# Minibinder changes against an N-acetyltransferase domain-containing protein

The target was an N-acetyltransferase domain-containing protein.

Target sequence: MRMDRPLIAPRLQLLPVSLRVANGFVQDHHRHHRPVQGAKFALAVAPRGSDCICGVAIVGRPVARHLDDGWTLEVTRLCTDGAPNACSKLYGAAWKAAKALGYTRLITYTLPEEGGASLRAAGWRLVGTRGGGAWSRPSRPRADTPDHLRGPKCLWQASGGVDKGKRLGAD

Starting binder: MSFEDMSEEEKKKKIQEFLELAEKKGIKDIKKLLKDFIEMINSGESEKFQKKYGKDVGRKLFDLYQLTPEVLERLMKQ

Modelled complex:
Amino acid sequence: MRMDRPLIAPRLQLLPVSLRVANGFVQDHHRHHRPVQGAKFALAVAPRGSDCICGVAIVGRPVARHLDDGWTLEVTRLCTDGAPNACSKLYGAAWKAAKALGYTRLITYTLPEEGGASLRAAGWRLVGTRGGGAWSRPSRPRADTPDHLRGPKCLWQASGGVDKGKRLGAD
Amino acid sequence: MSFEDMSEEEKKKKIQEFLELAEKKGIKDIKKLLKDFIEMINSGESEKFQKKYGKDVGRKLFDLYQLTPEVLERLMKQ
């Protein structure tokens, strides 16, 4: 134990990064995710005093066309190497950056088994479950639905976000 | 089209357009602007940055960061 030093979790810093850098990180750490083709911005976290990125978030237009209203962004990828607090820091920073750019709502989807602890730590709220309609009705499965989209997903929204077109009814 | 796919001429044009915007706004110290931008991202408080530089400068900086770290290095050498 005398050779052991306490494991100190370094403080994380946020950096804007290019989509190419962010996609490279995602490919290295989540081989099942396709590269994102476009983004409004991407953020990285790195330990202070380190050149090594330990997580990224990619933020772009919502994938679901009915959500792409000009006021809403989506965290389409969030990936870390397991550094403590990196996910919650990225989710929090993504919302603050989206607000700074003039967007009023930021969303993301998770698989149900992912739990959402980092999202709750960043102050996001669970909106509900989306998808799984074809799965819940096997007599009419949608053959064009990719396997990874057939199950339900949890829709999350950053707290304080509003649907611009439904602002009067948001409360 | 990503910044990495742009020709050197297109990259120079994007940087020059940003520098012209900065000059129109009276921003003379690009290194301080970029430092203030990184501090805004880390603090999560955009109000001070927007009052100092305007909302459009932050948006343009995010657009440039999406393009490449190379653009940032060129701006720092101004």

All structures and binding outcomes here were computed predictions, not measurements.

## Trial 1: N42E

Binding-wise, the N42E variant was predicted to be severely impaired, and the starting design remained the incumbent. Asn42, in binder helix 2, had rested against target Leu14 and hydrogen-bonded to its backbone. With glutamate, the binder could not be placed reliably. Glutamate adds a charge and lacks the amide's hydrogen-bond donor, which may suit that backbone poorly.

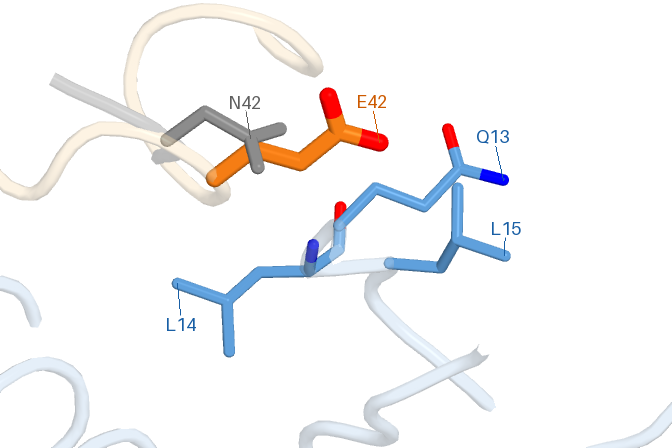
N42E laid onto the earlier pose, with the old side chain gray, the new one orange and target Gln13, Leu14 and Leu15 blue. In every panel, a dashed line is a polar contact in that particular model; the description keeps to bonds found in a majority of the models.

## Trial 2: T68Y

T68Y amounted to a large predicted setback. Thr68, in a binder loop, had only grazed target Ser18, yet the variant had no dependable binding mode. So slight a contact did not explain the loss, though the ring may have been too bulky there.

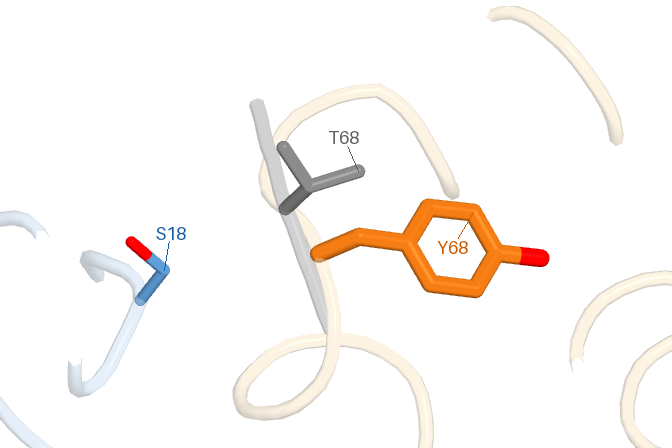
T68Y beside target Ser18.

## Trial 3: D5Q+Q50K+Y65F

Within the binder, D5Q+Q50K+Y65F increased predicted affinity, and all three changes were carried forward. Loop position 5 made no lasting target contact before or after. In helix 3, Lys50 kept glutamine's hydrogen bond to the backbone of target Ala100 and also leaned against that residue. In helix 4, Phe65 lay against target Pro16 as tyrosine had, and binder Phe62 now reached the same proline. Better nonpolar packing plausibly helped, but no single change could be credited.

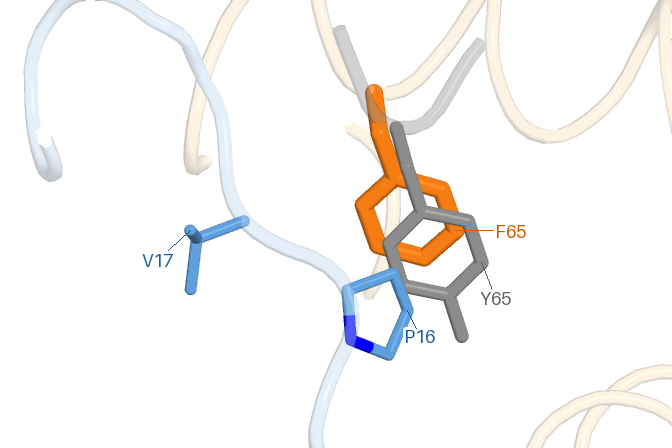
Y65F with target Pro16 and Val17.

## Trial 4: Q66L

In the Q66L variant, modelled recognition of the target was far poorer than in the incumbent. Gln66, in binder helix 4, had hydrogen-bonded to the backbone of target Val17 and Leu19. A leucine side chain cannot form such bonds, which may be why, in this background, no convincing complex emerged.

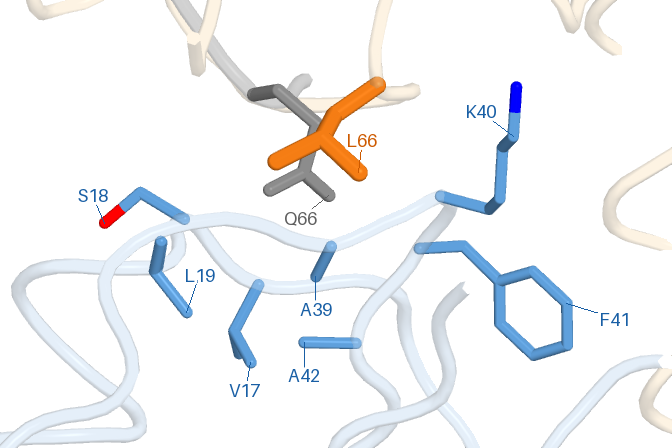
Q66L among target Val17, Ser18, Leu19 and Phe41.

## Trial 5: I38E+I41L+N42K

Predicted binding of the I38E+I41L+N42K variant was badly impaired, and its placement was uncertain. Along binder helix 2, Ile38 had skimmed target Leu14 to Pro16, Ile41 had pressed against Leu14 and Pro16, and Asn42 had bonded to the Leu14 backbone. New charges facing this nonpolar strand were probably unfavorable, though their effect could not be separated from the altered shape at position 41.

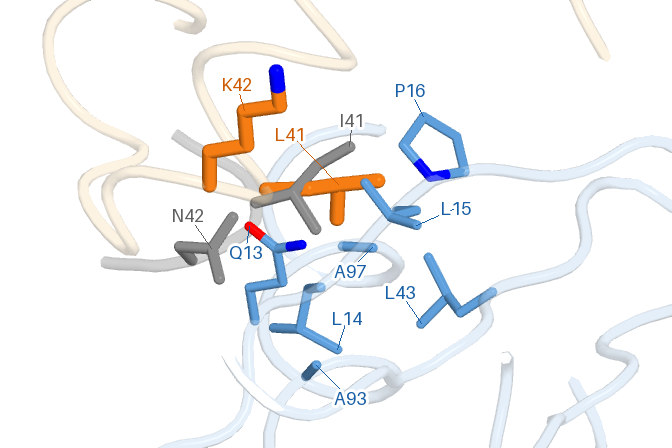
I41L+N42K with target residues including Leu14, Pro16 and Leu43.

## Trial 6: F37L

The computed result for F37L was a major setback. Phe37, in binder helix 2, had sat against target Pro16, and the leucine variant found no well-defined position. Aromatic faces pair well with proline rings, so a smaller aliphatic side chain may have lacked the necessary reach or shape.

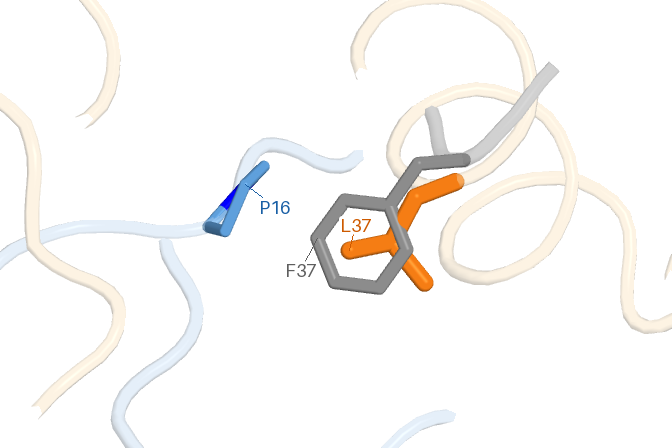
F37L laid onto the earlier pose, next to target Pro16.

## Trial 7: G58I

The G58I change raised the binder's expected affinity and entered the incumbent. Gly58, in helix 4, had scarcely reached target Leu101, whereas isoleucine nestled against both Ala100 and Leu101 on a target helix. Binder Lys50 lost its hydrogen bond to the Ala100 backbone, but covering this nonpolar patch apparently outweighed that loss. Replacing glycine may also have steadied the binder helix.

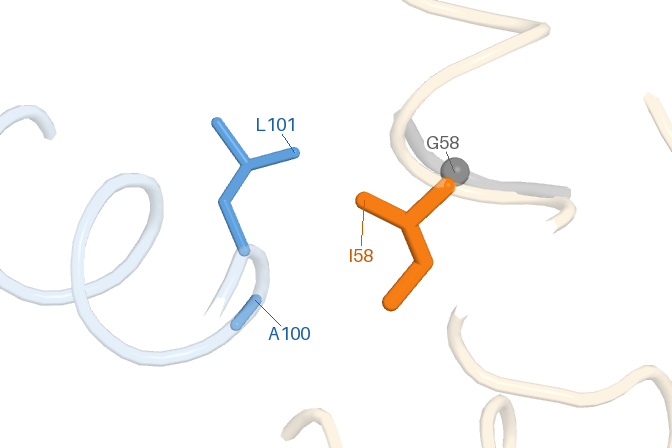
G58I with target Ala100 and Leu101.

## Trial 8: I38L+I58Y+M76V

With I38L+I58Y+M76V, predicted recognition was much poorer, and the binder's position was unresolved. Binder Ile38 had contacted target Pro16, and Ile58 had covered target Ala100 and Leu101. Met76, in binder helix 5, had no consistent contact. Tyrosine may have been too large at position 58, but the other changes could also have contributed.

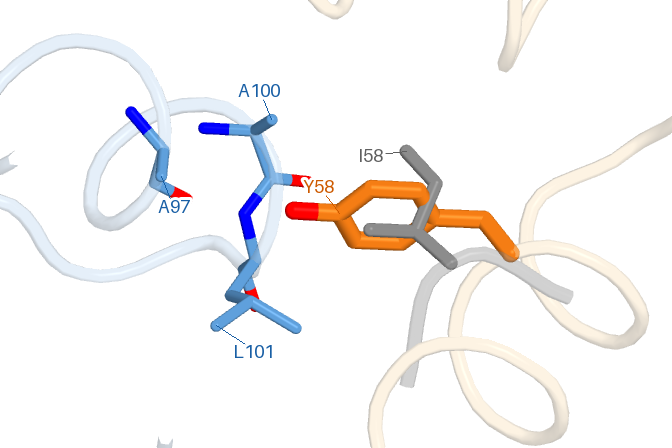
I58Y laid onto the earlier pose, near target Ala97, Ala100 and Leu101.

## Trial 9: M40I+N42V+F62Y

Binding-wise, M40I+N42V+F62Y was modelled as strongly impaired, with no trustworthy arrangement of the complex. Met40, in binder helix 2, had merely brushed target Ala100. Valine removed the Asn42 amide beside the target Leu14 backbone. Tyrosine added a hydroxyl to binder Phe62, which had been surrounded by target Pro16, Phe41, Ala97 and Leu101. Either a lost hydrogen bond or a polar group in that nonpolar site could have been costly.

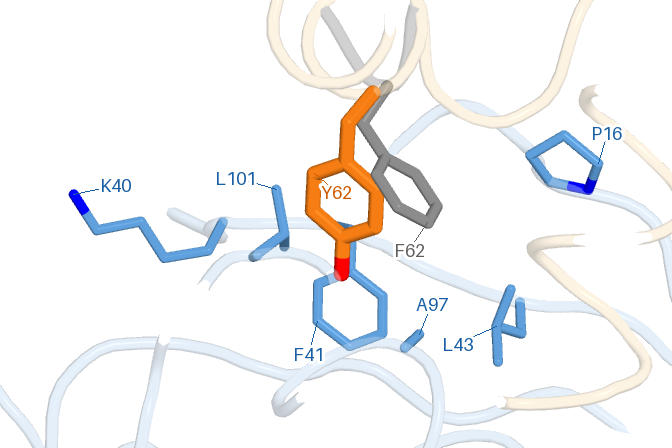
F62Y laid onto the earlier pose, among target Pro16, Phe41, Ala97 and Leu101.

## Trial 10: G44S+K50M+F62G

Overall, G44S+K50M+F62G was a large predicted setback. Binder loop position 44 still only grazed target Lys96, and Met50 met target Ala100 as lysine had. Gly62, however, traded the ring's broad packing for faint contact with target Lys40 and Leu101.

The binder shifted. Its Met40 and Ser43 engaged target Lys96 and its Ile41 reached Ala97, while its Glu4 left target Arg20 and its Phe37 and Ile41 left Pro16. Removal of the ring was the likeliest cause, although it was not tested alone.

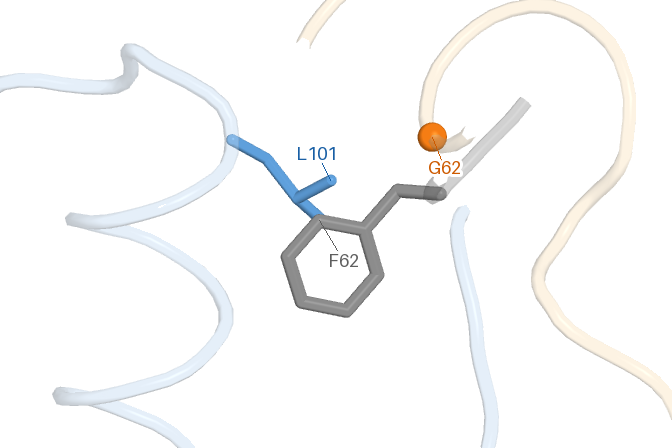
F62G near target Leu101, with the old binder laid onto the new pose.

## Trial 11: Q66L+L72I

Together, Q66L+L72I increased computed affinity, and the variant became the incumbent. Binder Gln66 had touched target Ser18 and hydrogen-bonded to the Leu19 backbone. Leu66 bonded to that backbone through its own main chain and settled among target Leu19, Ala39, Lys40 and Phe41. Binder Ile41 also gained contact with target Leu43, and binder Pro69 with target Ser18. Position 72, in helix 5, had no persistent contact in either form.

Q66L alone had been predicted to be far worse in trial 4, so its effect seemed to depend on context. Ile58, Ile72 or both may have allowed leucine to seat, but the contacts did not show which.

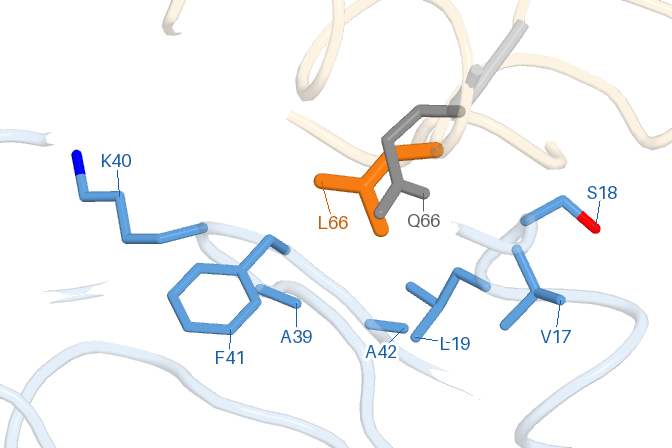
Q66L with target Leu19, Ala39, Lys40 and Phe41.

## Trial 12: I58Q+L66Q

In the I58Q+L66Q variant, recognition was predicted to be far poorer, and no reliable complex was found. Polar amides replaced the binder's hydrophobic contacts at target Ala100 and Leu101 and around target Leu19 and Phe41. Earlier incumbents had tolerated Gln66, which cast suspicion on Gln58, although those designs also lacked Ile72.

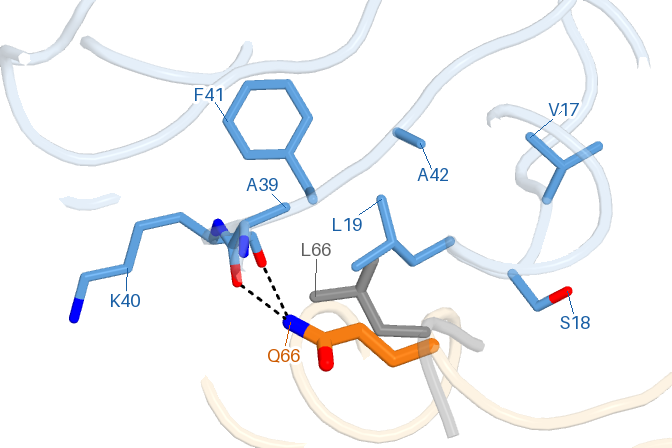
L66Q with target Val17, Ser18, Leu19 and Phe41.

## Trial 13: I58L+P69D

Predicted binding of the I58L+P69D variant was essentially unchanged, so the incumbent stayed. Binder Leu58 held on to target Ala100 but not Leu101. In the loop after helix 4, Pro69 had lain against target Ser18, Arg20 and Val21, whereas Asp69 hydrogen-bonded to Ser18. The new bond may have offset the reduced packing, or both changes may have been mild.

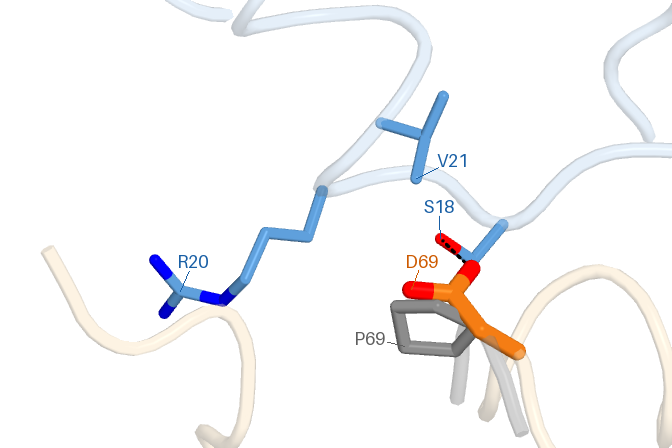
P69D beside target Ser18, Arg20 and Val21.

## Trial 14: F65D

F65D came out as a severe setback in the prediction. Binder Phe65 had covered target Pro16 and shared a main-chain hydrogen bond with Ser18, while aspartate made only glancing contact with target Ser18 and Leu19. The binder moved: its Ile41 exchanged target Pro16 and Leu43 for Ala97, which its Phe62 lost. Since tyrosine and phenylalanine had both engaged Pro16, a ring at position 65 probably helped hold the binder in register.

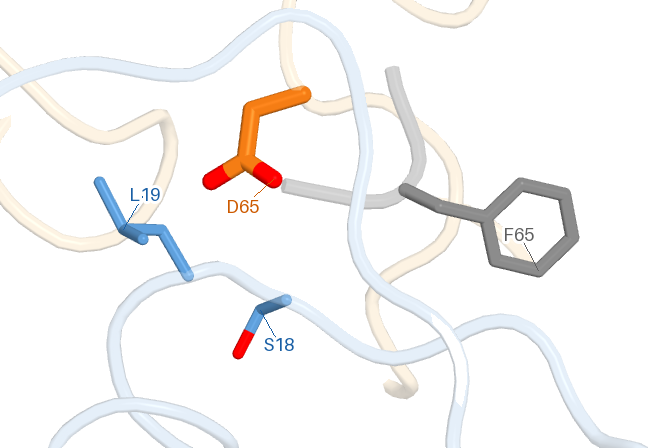
F65D near target Ser18 and Leu19, with the old binder laid onto the new pose.

## Trial 15: I41A+N42M+P69T

The I41A+N42M+P69T changes sharply decreased expected affinity and left the binding mode undetermined. Alanine shortened the side chain that had reached target Pro16 and Leu43, methionine lacked asparagine's amide for the target Leu14 backbone, and threonine replaced the proline against target Ser18, Arg20 and Val21. Position 69 had accepted aspartate in trial 13, so the helix 2 changes seemed the more likely cause.

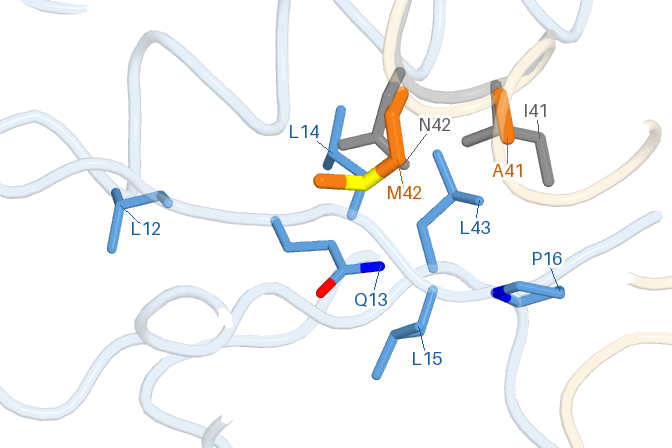
I41A+N42M laid onto the earlier pose, with target Leu14, Pro16 and Leu43.

## Trial 16: K50A+F62K

With K50A+F62K, modelled recognition was much poorer, and the binder sat differently on the target. Ala50 lost lysine's contact with target Ala100. Lys62 gave up target Pro16, Phe41 and Ala97, lying instead along Leu101 and Tyr103 and hydrogen-bonding to the Leu101 backbone. The nonpolar site that had held phenylalanine probably could not accommodate a charge.

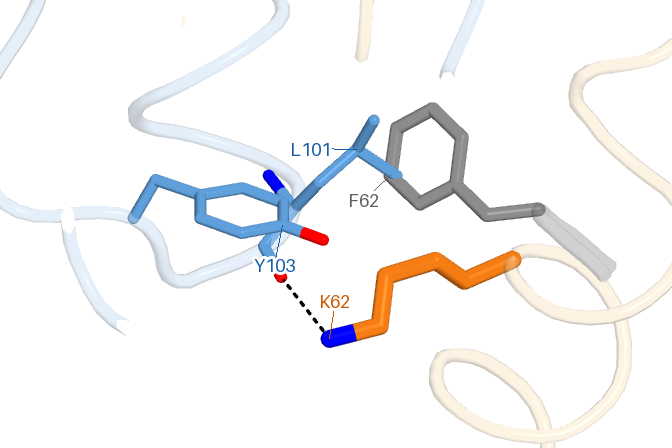
F62K near target Leu101 and Tyr103, with the old binder laid onto the new pose.

## D5Q+Q50K+G58I+Y65F+Q66L+L72I

The best design was the incumbent from trial 11. Its predicted binding was far better than that of the starting design, and its interface was modelled with confidence.

Final binder: MSFEQMSEEEKKKKIQEFLELAEKKGIKDIKKLLKDFIEMINSGESEKFKKKYGKDVIRKLFDLFLLTPEVIERLMKQ

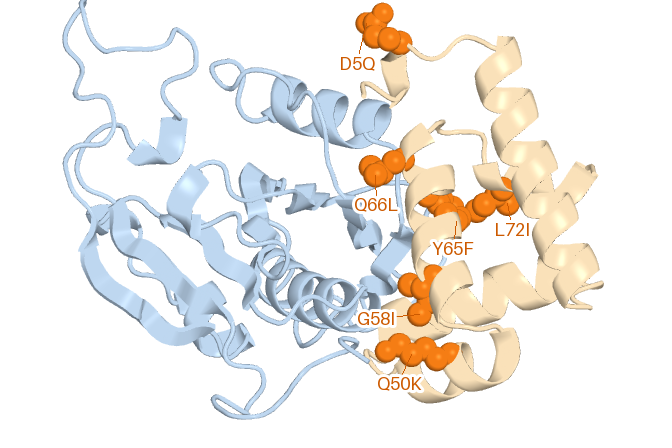
The whole final complex, with the target pale blue, the binder pale orange and side chains that differ from the start as orange spheres.

## What the predictions favored

The predictions favored a largely hydrophobic face on binder helices 2 and 4. Aromatic rings at binder positions 37, 62 and 65 gathered around target Pro16, with Phe62 also reaching target Phe41, Ala97 and Leu101. Aliphatic side chains extended this face: Ile38 at target Leu15, Ile41 at Pro16 and Leu43, and Ile58 at Ala100 and Leu101. Binder Leu66 fitted near target Leu19 and Phe41, but was favored only in a design that also carried G58I and L72I.

Hydrogen bonds to the target backbone complemented the packing, from binder Asn42 to Leu14 and from the main chain of binder Phe65 and Leu66 to Ser18 and Leu19. Every variant lacking Asn42 fared far worse, though only N42E isolated that position. Binder positions 50 and 69 appeared more tolerant.

The predictions argued against losing the rings at positions 37 and 65, replacing Asn42, or placing tyrosine at position 68. On the weaker evidence of combined changes, they also disfavored replacing Phe62, putting a charge at position 38, shrinking Ile41, or using glutamine or tyrosine at position 58.